The target was a stress-response A/B barrel domain-containing protein from the Sordariomycetes, a class of fungi. Its binding site combined a helical surface with an adjoining β-strand and nearby loops, and the binder was a nanobody of 121 residues.

Target sequence: MPIFHAVLFKLKSGVSEAQLAELRAAGEGMLGAIPGLQSFHMGPPVPSTAHRAQGFNMAIMTIIDTEENLLAYAGHPAHLKVHNLRLPLCDETVVYDLEI

Starting binder sequence: ELQLVESGGGLVQAGGSLTVSCAASGSSIINADMGWSRQAPGKERELVAEILISGRAIYADTVKGRFTISRDNAKNTLYLQMNSLKPEDTAMYYCAAEDLQPMTNIFKVYWGQGTQVTVSG

Folding the sequences together gives this model.
Amino acid sequence: MPIFHAVLFKLKSGVSEAQLAELRAAGEGMLGAIPGLQSFHMGPPVPSTAHRAQGFNMAIMTIIDTEENLLAYAGHPAHLKVHNLRLPLCDETVVYDLEI
Amino acid sequence: ELQLVESGGGLVQAGGSLTVSCAASGSSIINADMGWSRQAPGKERELVAEILISGRAIYADTVKGRFTISRDNAKNTLYLQMNSLKPEDTAMYYCAAEDLQPMTNIFKVYWGQGTQVTVSG
């Protein structure tokens, strides 16, 4: 059962476009490197409904083919690079995983 | 509010060992994913080790086999044992926490002020 792995976060003020581009590139680099990772998406909330996002202003969303591979994904070196880049950029994170 | 204070940094010879500590106050670390990051002058901060709420430890390839992260929830303290130190390990070492907020699904990110580790030789 594929897992939709959604990570919403609140970016600190002053995060640059260059920092976000580096994070996106690292995230895109996980595709093809991490077993079972089927997609990667990163972006802010759609402007017309952003007021409902409760201050969360960036998200990373992935599809991973199994729960077993989701657990392995967390420890994979390519994911560790993404975590390293994200952690200093954000104040708060929410994770929501659902089967699709 | 969780507060993090690092200690135990200093000057050490290449090949030597050092333990840095991170004392937490204001709340318990039991519900936090904890980690160590480092930043050398002119370089970007990099995550070197993380220990999850589950107790699972994750290491950057550059320190794997040389560094050990551990936590003592009763003492509210995170540790990093650094062995076989190299000049490349010279950096400010920062403690970080992703702390699960009570009655929510939100993790807040906290950082300490850092402790300097200098490896000579």
């Amino acid at each position: 059962m594929p897992i939709f792995h959604a990570v919403l976060f609140k970016l600190k003020s002053g995060v640059s476009e260059a920092q976000l581009a580096e994070l996106r590139a690292a995230g895109e680099g996980m595709l093809g490197a991490i077993p079972g990772l089927q997609s990667f998406h990163m972006g802010p909330p759609v402007p017309s409904t952003a007021h409902r996002a409760q201050g969360f202003n960036m998200a990373i969303m992935t599809i991973i083919d199994t729960e077993e591979n989701l657990l392995a994904y967390a420890g994979h070196p390519a994911h560790l690079k993404v975590h390293n880049l994200r952690l200093p950029l954000c104040d708060e994170t929410v994770v929501y995983d659902l089967e699709i | 509010e969780l507060q993090l204070v690092e200690s135990g940094g200093g000057l050490v010879q290449a090949g030597g060992s050092l333990t840095v500590s991170c004392a937490a106050s204001g709340s318990s670390i039991i519900n936090a994913d904890m980690g160590w990051s480092r930043q050398a002058p002119g370089k970007e901060r990099e995550l070197v080790a993380e220990i999850l709420i589950s107790g699972r430890a994750i290491y950057a390839d550059t320190v794997k086999g040389r560094f050990t992260i551990s936590r003592d929830n009763a003492k509210n303290t995170l540790y990093l044992q650094m062995n076989s130190l190299k000049p490349e390990d010279t950096a400010m070492y920062y403690c970080a926490a992703e702390d699960l907020q009570p009655m929510t699904n939100i993790f807040k990110v906290y950082w300490g002020q850092g402790t300097q580790v200098t490896v000579s030789g």

All structures and binding outcomes described here were computed rather than measured. Residues are numbered sequentially along each chain, without an antibody numbering scheme.

In the starting model, the binder's CDR2 and nearby framework lay against the target's helices. CDR3 ran along the target strand, pairing with its backbone, while binder E98 formed a salt bridge with target R86. Each candidate was made from the incumbent, the best design at that point, and compared with it.

Under the CDR3 replacement N105T, predicted affinity for the target went down. Binder N105 had hydrogen-bonded to the backbone of target V95. The shorter, branched threonine may have been unable to do the same, but the candidate could not be placed reliably on the target. The starting design remained the incumbent.

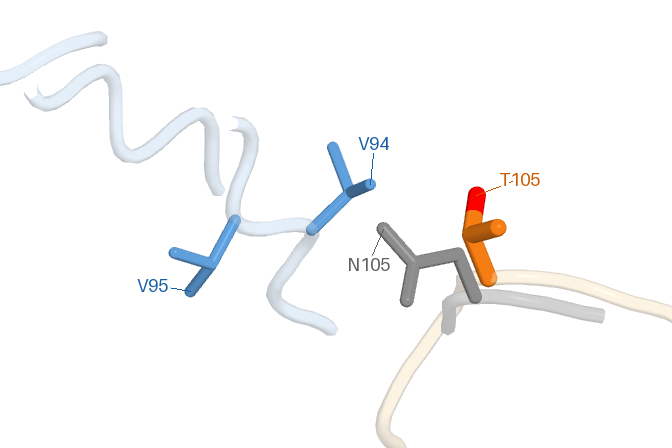
N105T beside target V94 and V95, with the old side chain gray, the new one orange and target residues blue. The close-ups each come from a single predicted structure, whose polar contacts are dashed; the discussion ignores those that don't recur across predictions.

Checked in silico, E50Y with I106W looked like a downgrade and was set aside. In CDR2, E50 had hydrogen-bonded to target H83, while I106 in CDR3 had rested against target F56, E92 and V94. Either aromatic ring might have crowded the interface, although no dependable model of the complex emerged to show this.

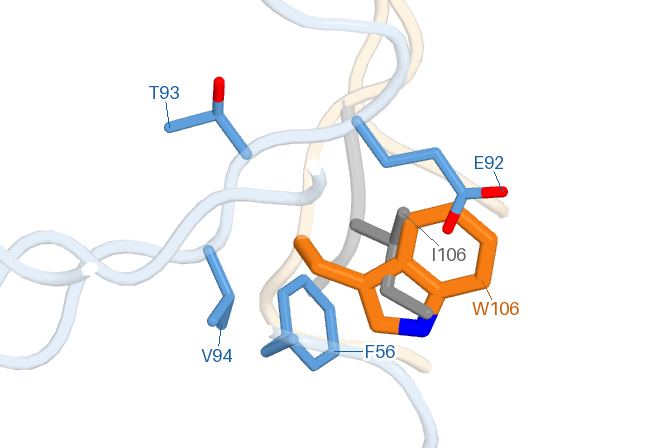
I106W with target F56, E92, T93 and V94.

Engineered into the incumbent, F107A greatly tightened predicted binding and was carried forward. This CDR3 position made a main-chain hydrogen bond with the backbone of target T93 both before and after, so the contacts did not explain the gain. Possibly a small side chain let the backbones pair without having to accommodate a bulky ring.

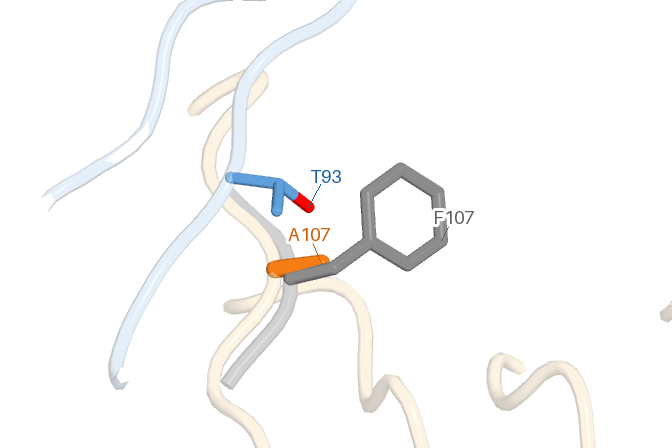
F107A beside target T93.

The binder bearing N105V underperformed the incumbent in the prediction. With alanine at 107, binder N105 had only grazed target T93, V94 and V95. Valine settled against V94, and binder I106 gained contact with that residue too. The added packing left the decline unexplained, and asparagine was kept.

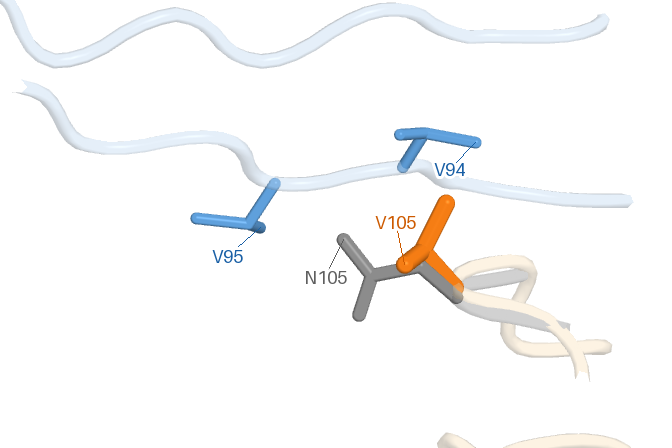
N105V with target V94 and V95.

It seemed from the modelling that the E98Y candidate bound far less strongly than the incumbent. Binder E98, in CDR3, had combined its salt bridge to target R86 with hydrogen bonds to H83 and T93 and packing against L87. Tyrosine gave no trustworthy binding geometry, plausibly because a large neutral ring could not stand in for the carboxylate.

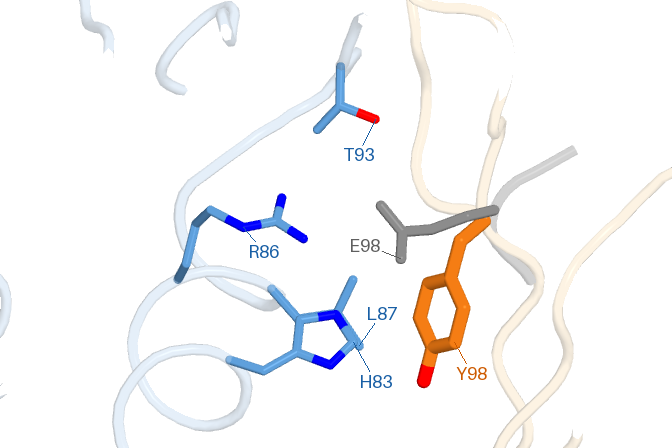
E98Y laid onto the earlier design's pose, with target H83, R86, L87 and T93.

Once R56F was introduced, the binder was predicted to hold the target far more loosely. In CDR2, R56 had hydrogen-bonded to the backbone of target L71, whereas phenylalanine found no consistent partner. Its side chain cannot donate a hydrogen bond, which suggested that the long polar reach of arginine mattered here.

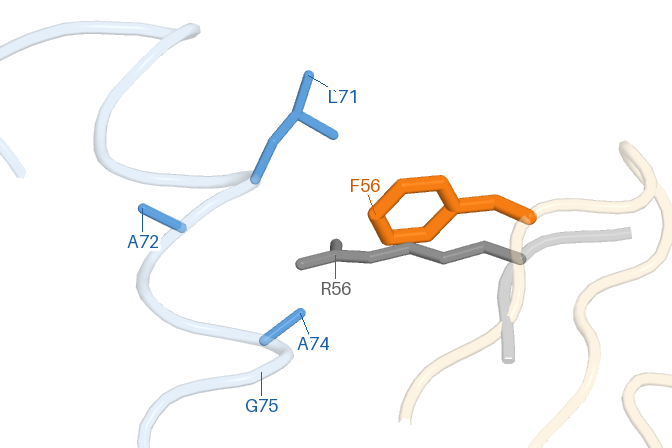
R56F near target L71, A72, A74 and G75.

On computational testing, E98V with A107L looked like a severe downgrade, and its placement on the target was uncertain. Valine removed the charge that had paired with target R86, while leucine restored bulk where the binder's backbone met target T93. Both were plausible liabilities, but their effects could not be separated.

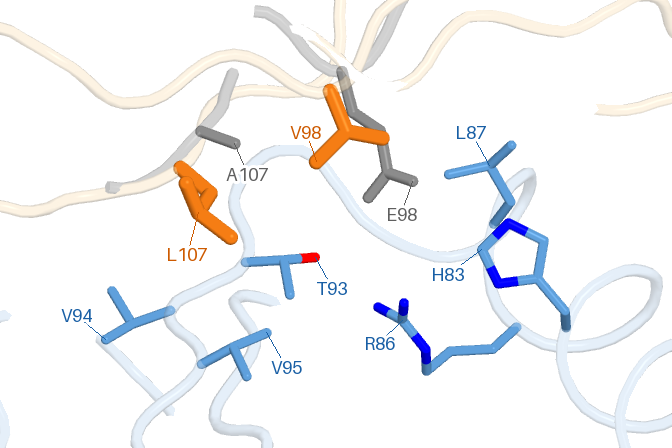
A107L and E98V with target H83, R86, L87, T93, V94 and V95.

Built into the incumbent, which still carried only F107A, N105I tightened modelled binding and was retained. The glancing contacts of asparagine gave way to packing against target V94 and Y96, and binder I106 gained contact with V94. Valine had produced the same V94 contacts without benefit, so the extra reach of isoleucine may have made the difference.

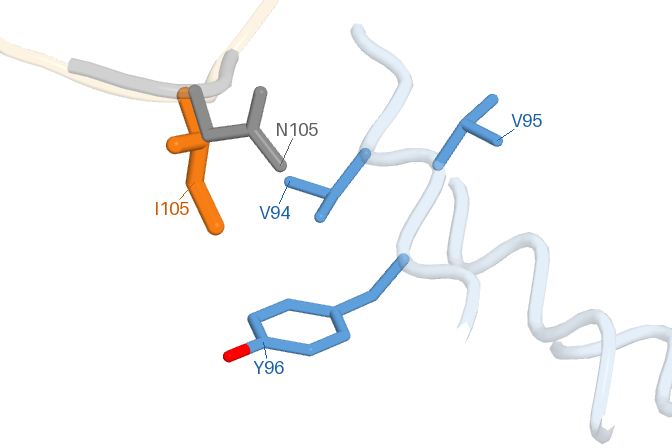
N105I with target V94, V95 and Y96.

The candidate bearing A107V fell far below the new incumbent in predicted binding. The backbone hydrogen bond with target T93 survived, but binder E98 lost its hydrogen bond to that residue. Binder I106 also lost contact with target F56, as did binder V109 with target C90. Even a modest increase in bulk at 107 thus appeared to unsettle the surrounding loop.

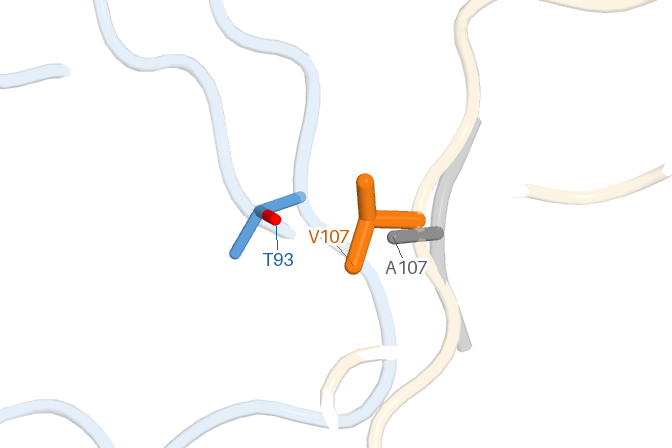
A107V beside target T93.

The candidate combining I58T and E98D appeared, by computation, to bind much less strongly than the incumbent. In CDR2, I58 had covered target A74, G75 and L80, while binder E98 had reached target R86, L87 and T93. Threonine offered less nonpolar surface, and aspartate kept the charge on a shorter arm. Either could have been costly, but the new complex was too uncertain to interpret.

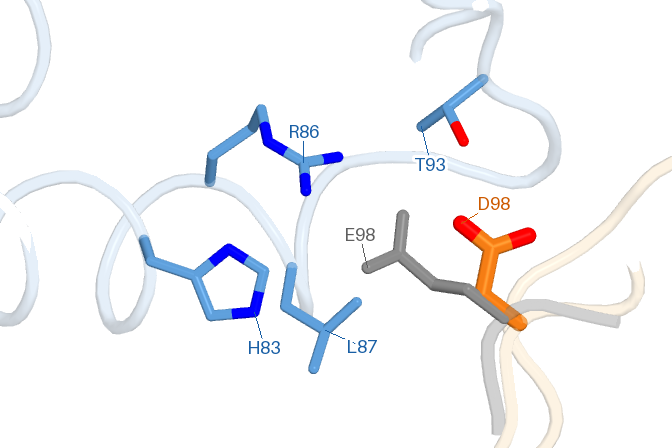
E98D laid onto the earlier design's pose, with target H83, R86, L87 and T93.

With E50N in place, the binder was expected to bind more loosely. Glutamate had both hydrogen-bonded to target H83 and packed against it, and the shorter asparagine kept only the hydrogen bond. This suggested that hydrogen bonding alone was not enough, although the loss of charge could also have contributed.

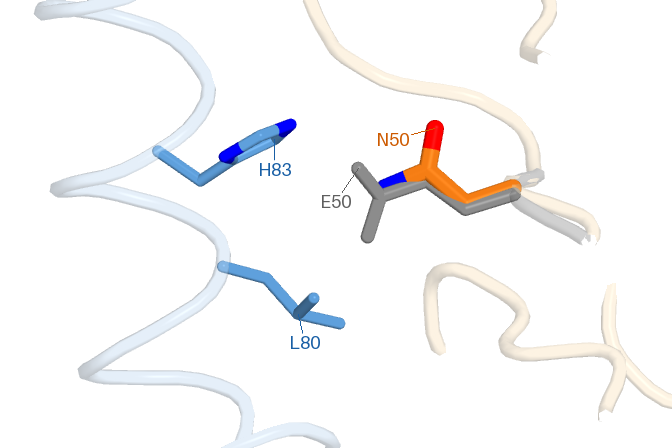
E50N with target L80 and H83.

Under the paired replacements E50M and V109Y, computed affinity dropped sharply, and no reliable bound arrangement was found. In CDR3, V109 had nestled against target L87, C90 and D91 while pairing with the D91 backbone. Tyrosine may have been too large for that space, but the methionine facing target H83 could not be ruled out as a cause.

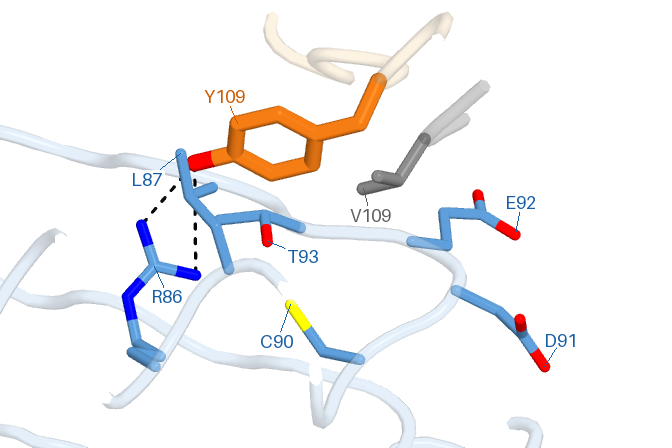
V109Y with target R86, L87, C90, D91, E92 and T93.

Assessed in silico, R56Q with V109P looked like a major step down. Glutamine shortened the side chain that had reached the backbone of target L71. Proline lacks an amide hydrogen and suits a β-strand poorly, so it may have disrupted pairing with target D91. Both explanations remained inferences, since the candidate did not dock convincingly.

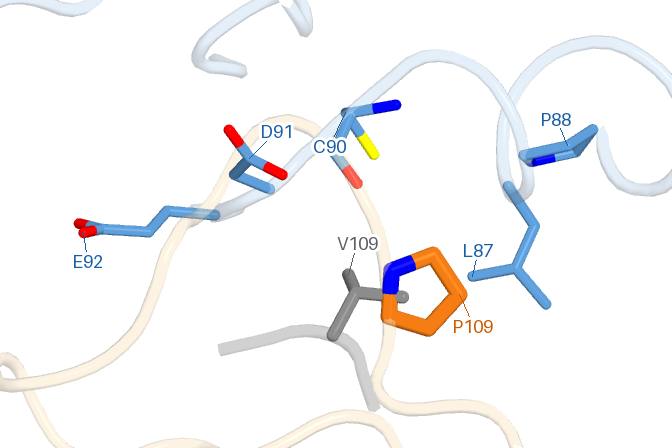
V109P laid onto the earlier design's pose, with target L87, P88, C90, D91 and E92.

Engineered together into the incumbent, I30T and E50L tightened predicted binding, and both joined F107A and N105I. Binder position 30, in CDR1, made no lasting contact with the target in either form. At position 50, leucine gave up the hydrogen bond to target H83 but still packed against it, the reverse of what asparagine had done. This was consistent with packing being the more useful interaction, although neither replacement was tested alone.

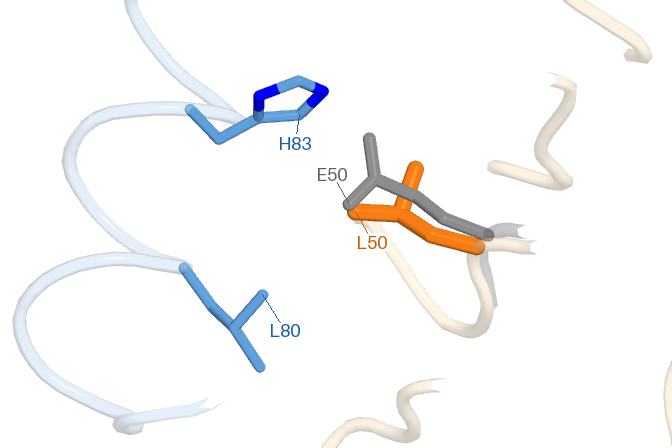
E50L with target L80 and H83.

The binder bearing I58L and I106L performed far worse than this incumbent in the calculations. Binder position 58 kept its contact with target G75 but lost A74 and L80, and position 106 kept target E92 but lost F56 and V94. Leucine and isoleucine differ only in branching, so side-chain shape probably mattered at one or both positions.

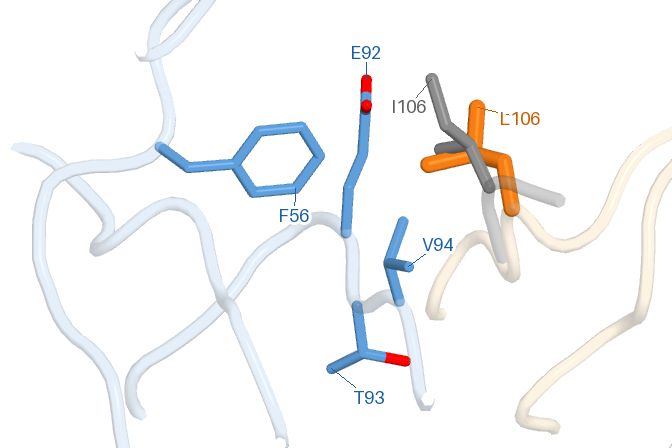
I106L with target F56, E92, T93 and V94.

It seemed from the prediction that K108Y bound far more weakly than the incumbent. In CDR3, K108 had lain against target E92, where its positive charge may have suited the acidic surroundings even without a defined salt bridge. Tyrosine exchanged that flexible, charged chain for a rigid ring, and the binder's position on the target became uncertain.

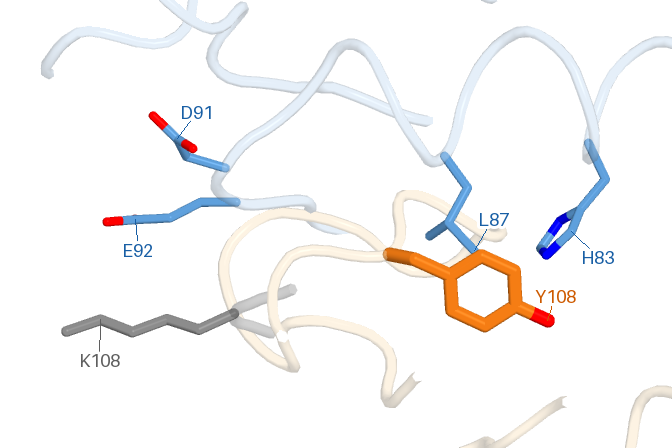
K108Y laid onto the earlier design's pose, with target H83, L87, D91 and E92.

Once I105V was made, modelled binding loosened, and isoleucine was kept. Both side chains packed against target V94, and the earlier contact with target Y96 was no longer evident in the incumbent. The contacts therefore did not account for the difference, but the result agreed with the earlier showing of valine at this position.

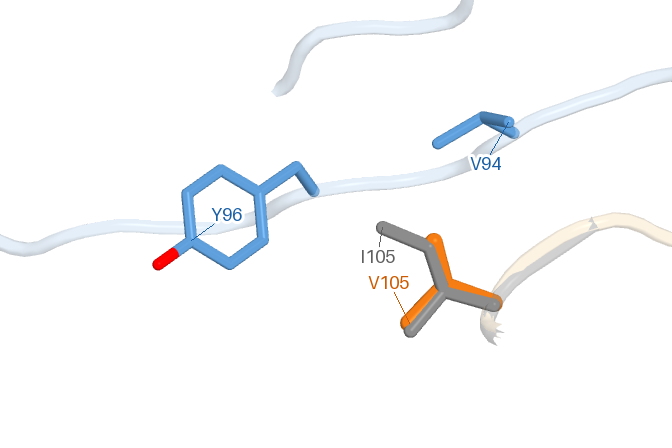
I105V with target V94 and Y96.

The best design overall carried I30T, E50L, N105I and F107A. It ranked far above the start in predicted binding, and its interface was modelled with confidence.

Final binder sequence: ELQLVESGGGLVQAGGSLTVSCAASGSSITNADMGWSRQAPGKERELVALILISGRAIYADTVKGRFTISRDNAKNTLYLQMNSLKPEDTAMYYCAAEDLQPMTIIAKVYWGQGTQVTVSG

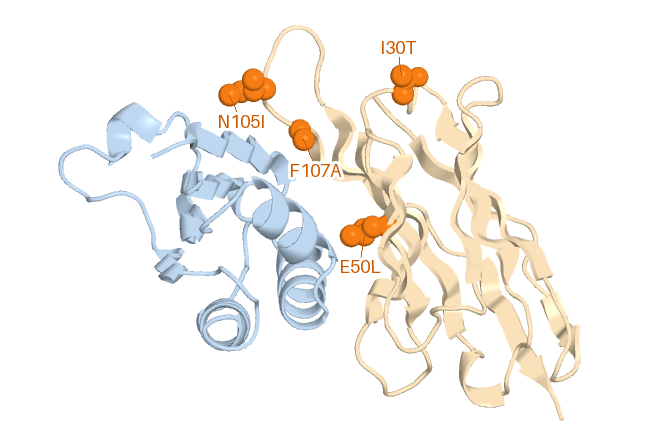
The whole final complex, with the target pale blue, the binder pale orange and the side chains that differ from the start shown as orange spheres.

Taken together, the predictions favored a binder whose CDR3 paired with the target strand, joining the backbones of binder A107 and V109 to those of target T93 and D91. Alanine was the best residue tried at 107. Around it, the preferred design had isoleucine at 105 against target V94, isoleucine at 106 against target F56, E92 and V94, lysine at 108 beside target E92, and a compact valine at 109. Glutamate at 98 supplied the salt bridge to target R86.

On the helical surface, the predictions favored arginine at binder position 56 to reach the backbone of target L71, isoleucine at 58 across target A74, G75 and L80, and a side chain such as leucine at 50 to pack against target H83. In the framework, binder L47 lay against target H83 and N84, and binder W111 against target L87 and P88, though neither was varied.

The single replacements argued against extra bulk at 107, aromatic rings at 56, 98 or 108, valine or threonine at 105, and asparagine at 50. The paired replacements cautioned, less conclusively, against shortening the acid at 98, altering the isoleucines at 58 and 106, and placing proline or tyrosine at 109.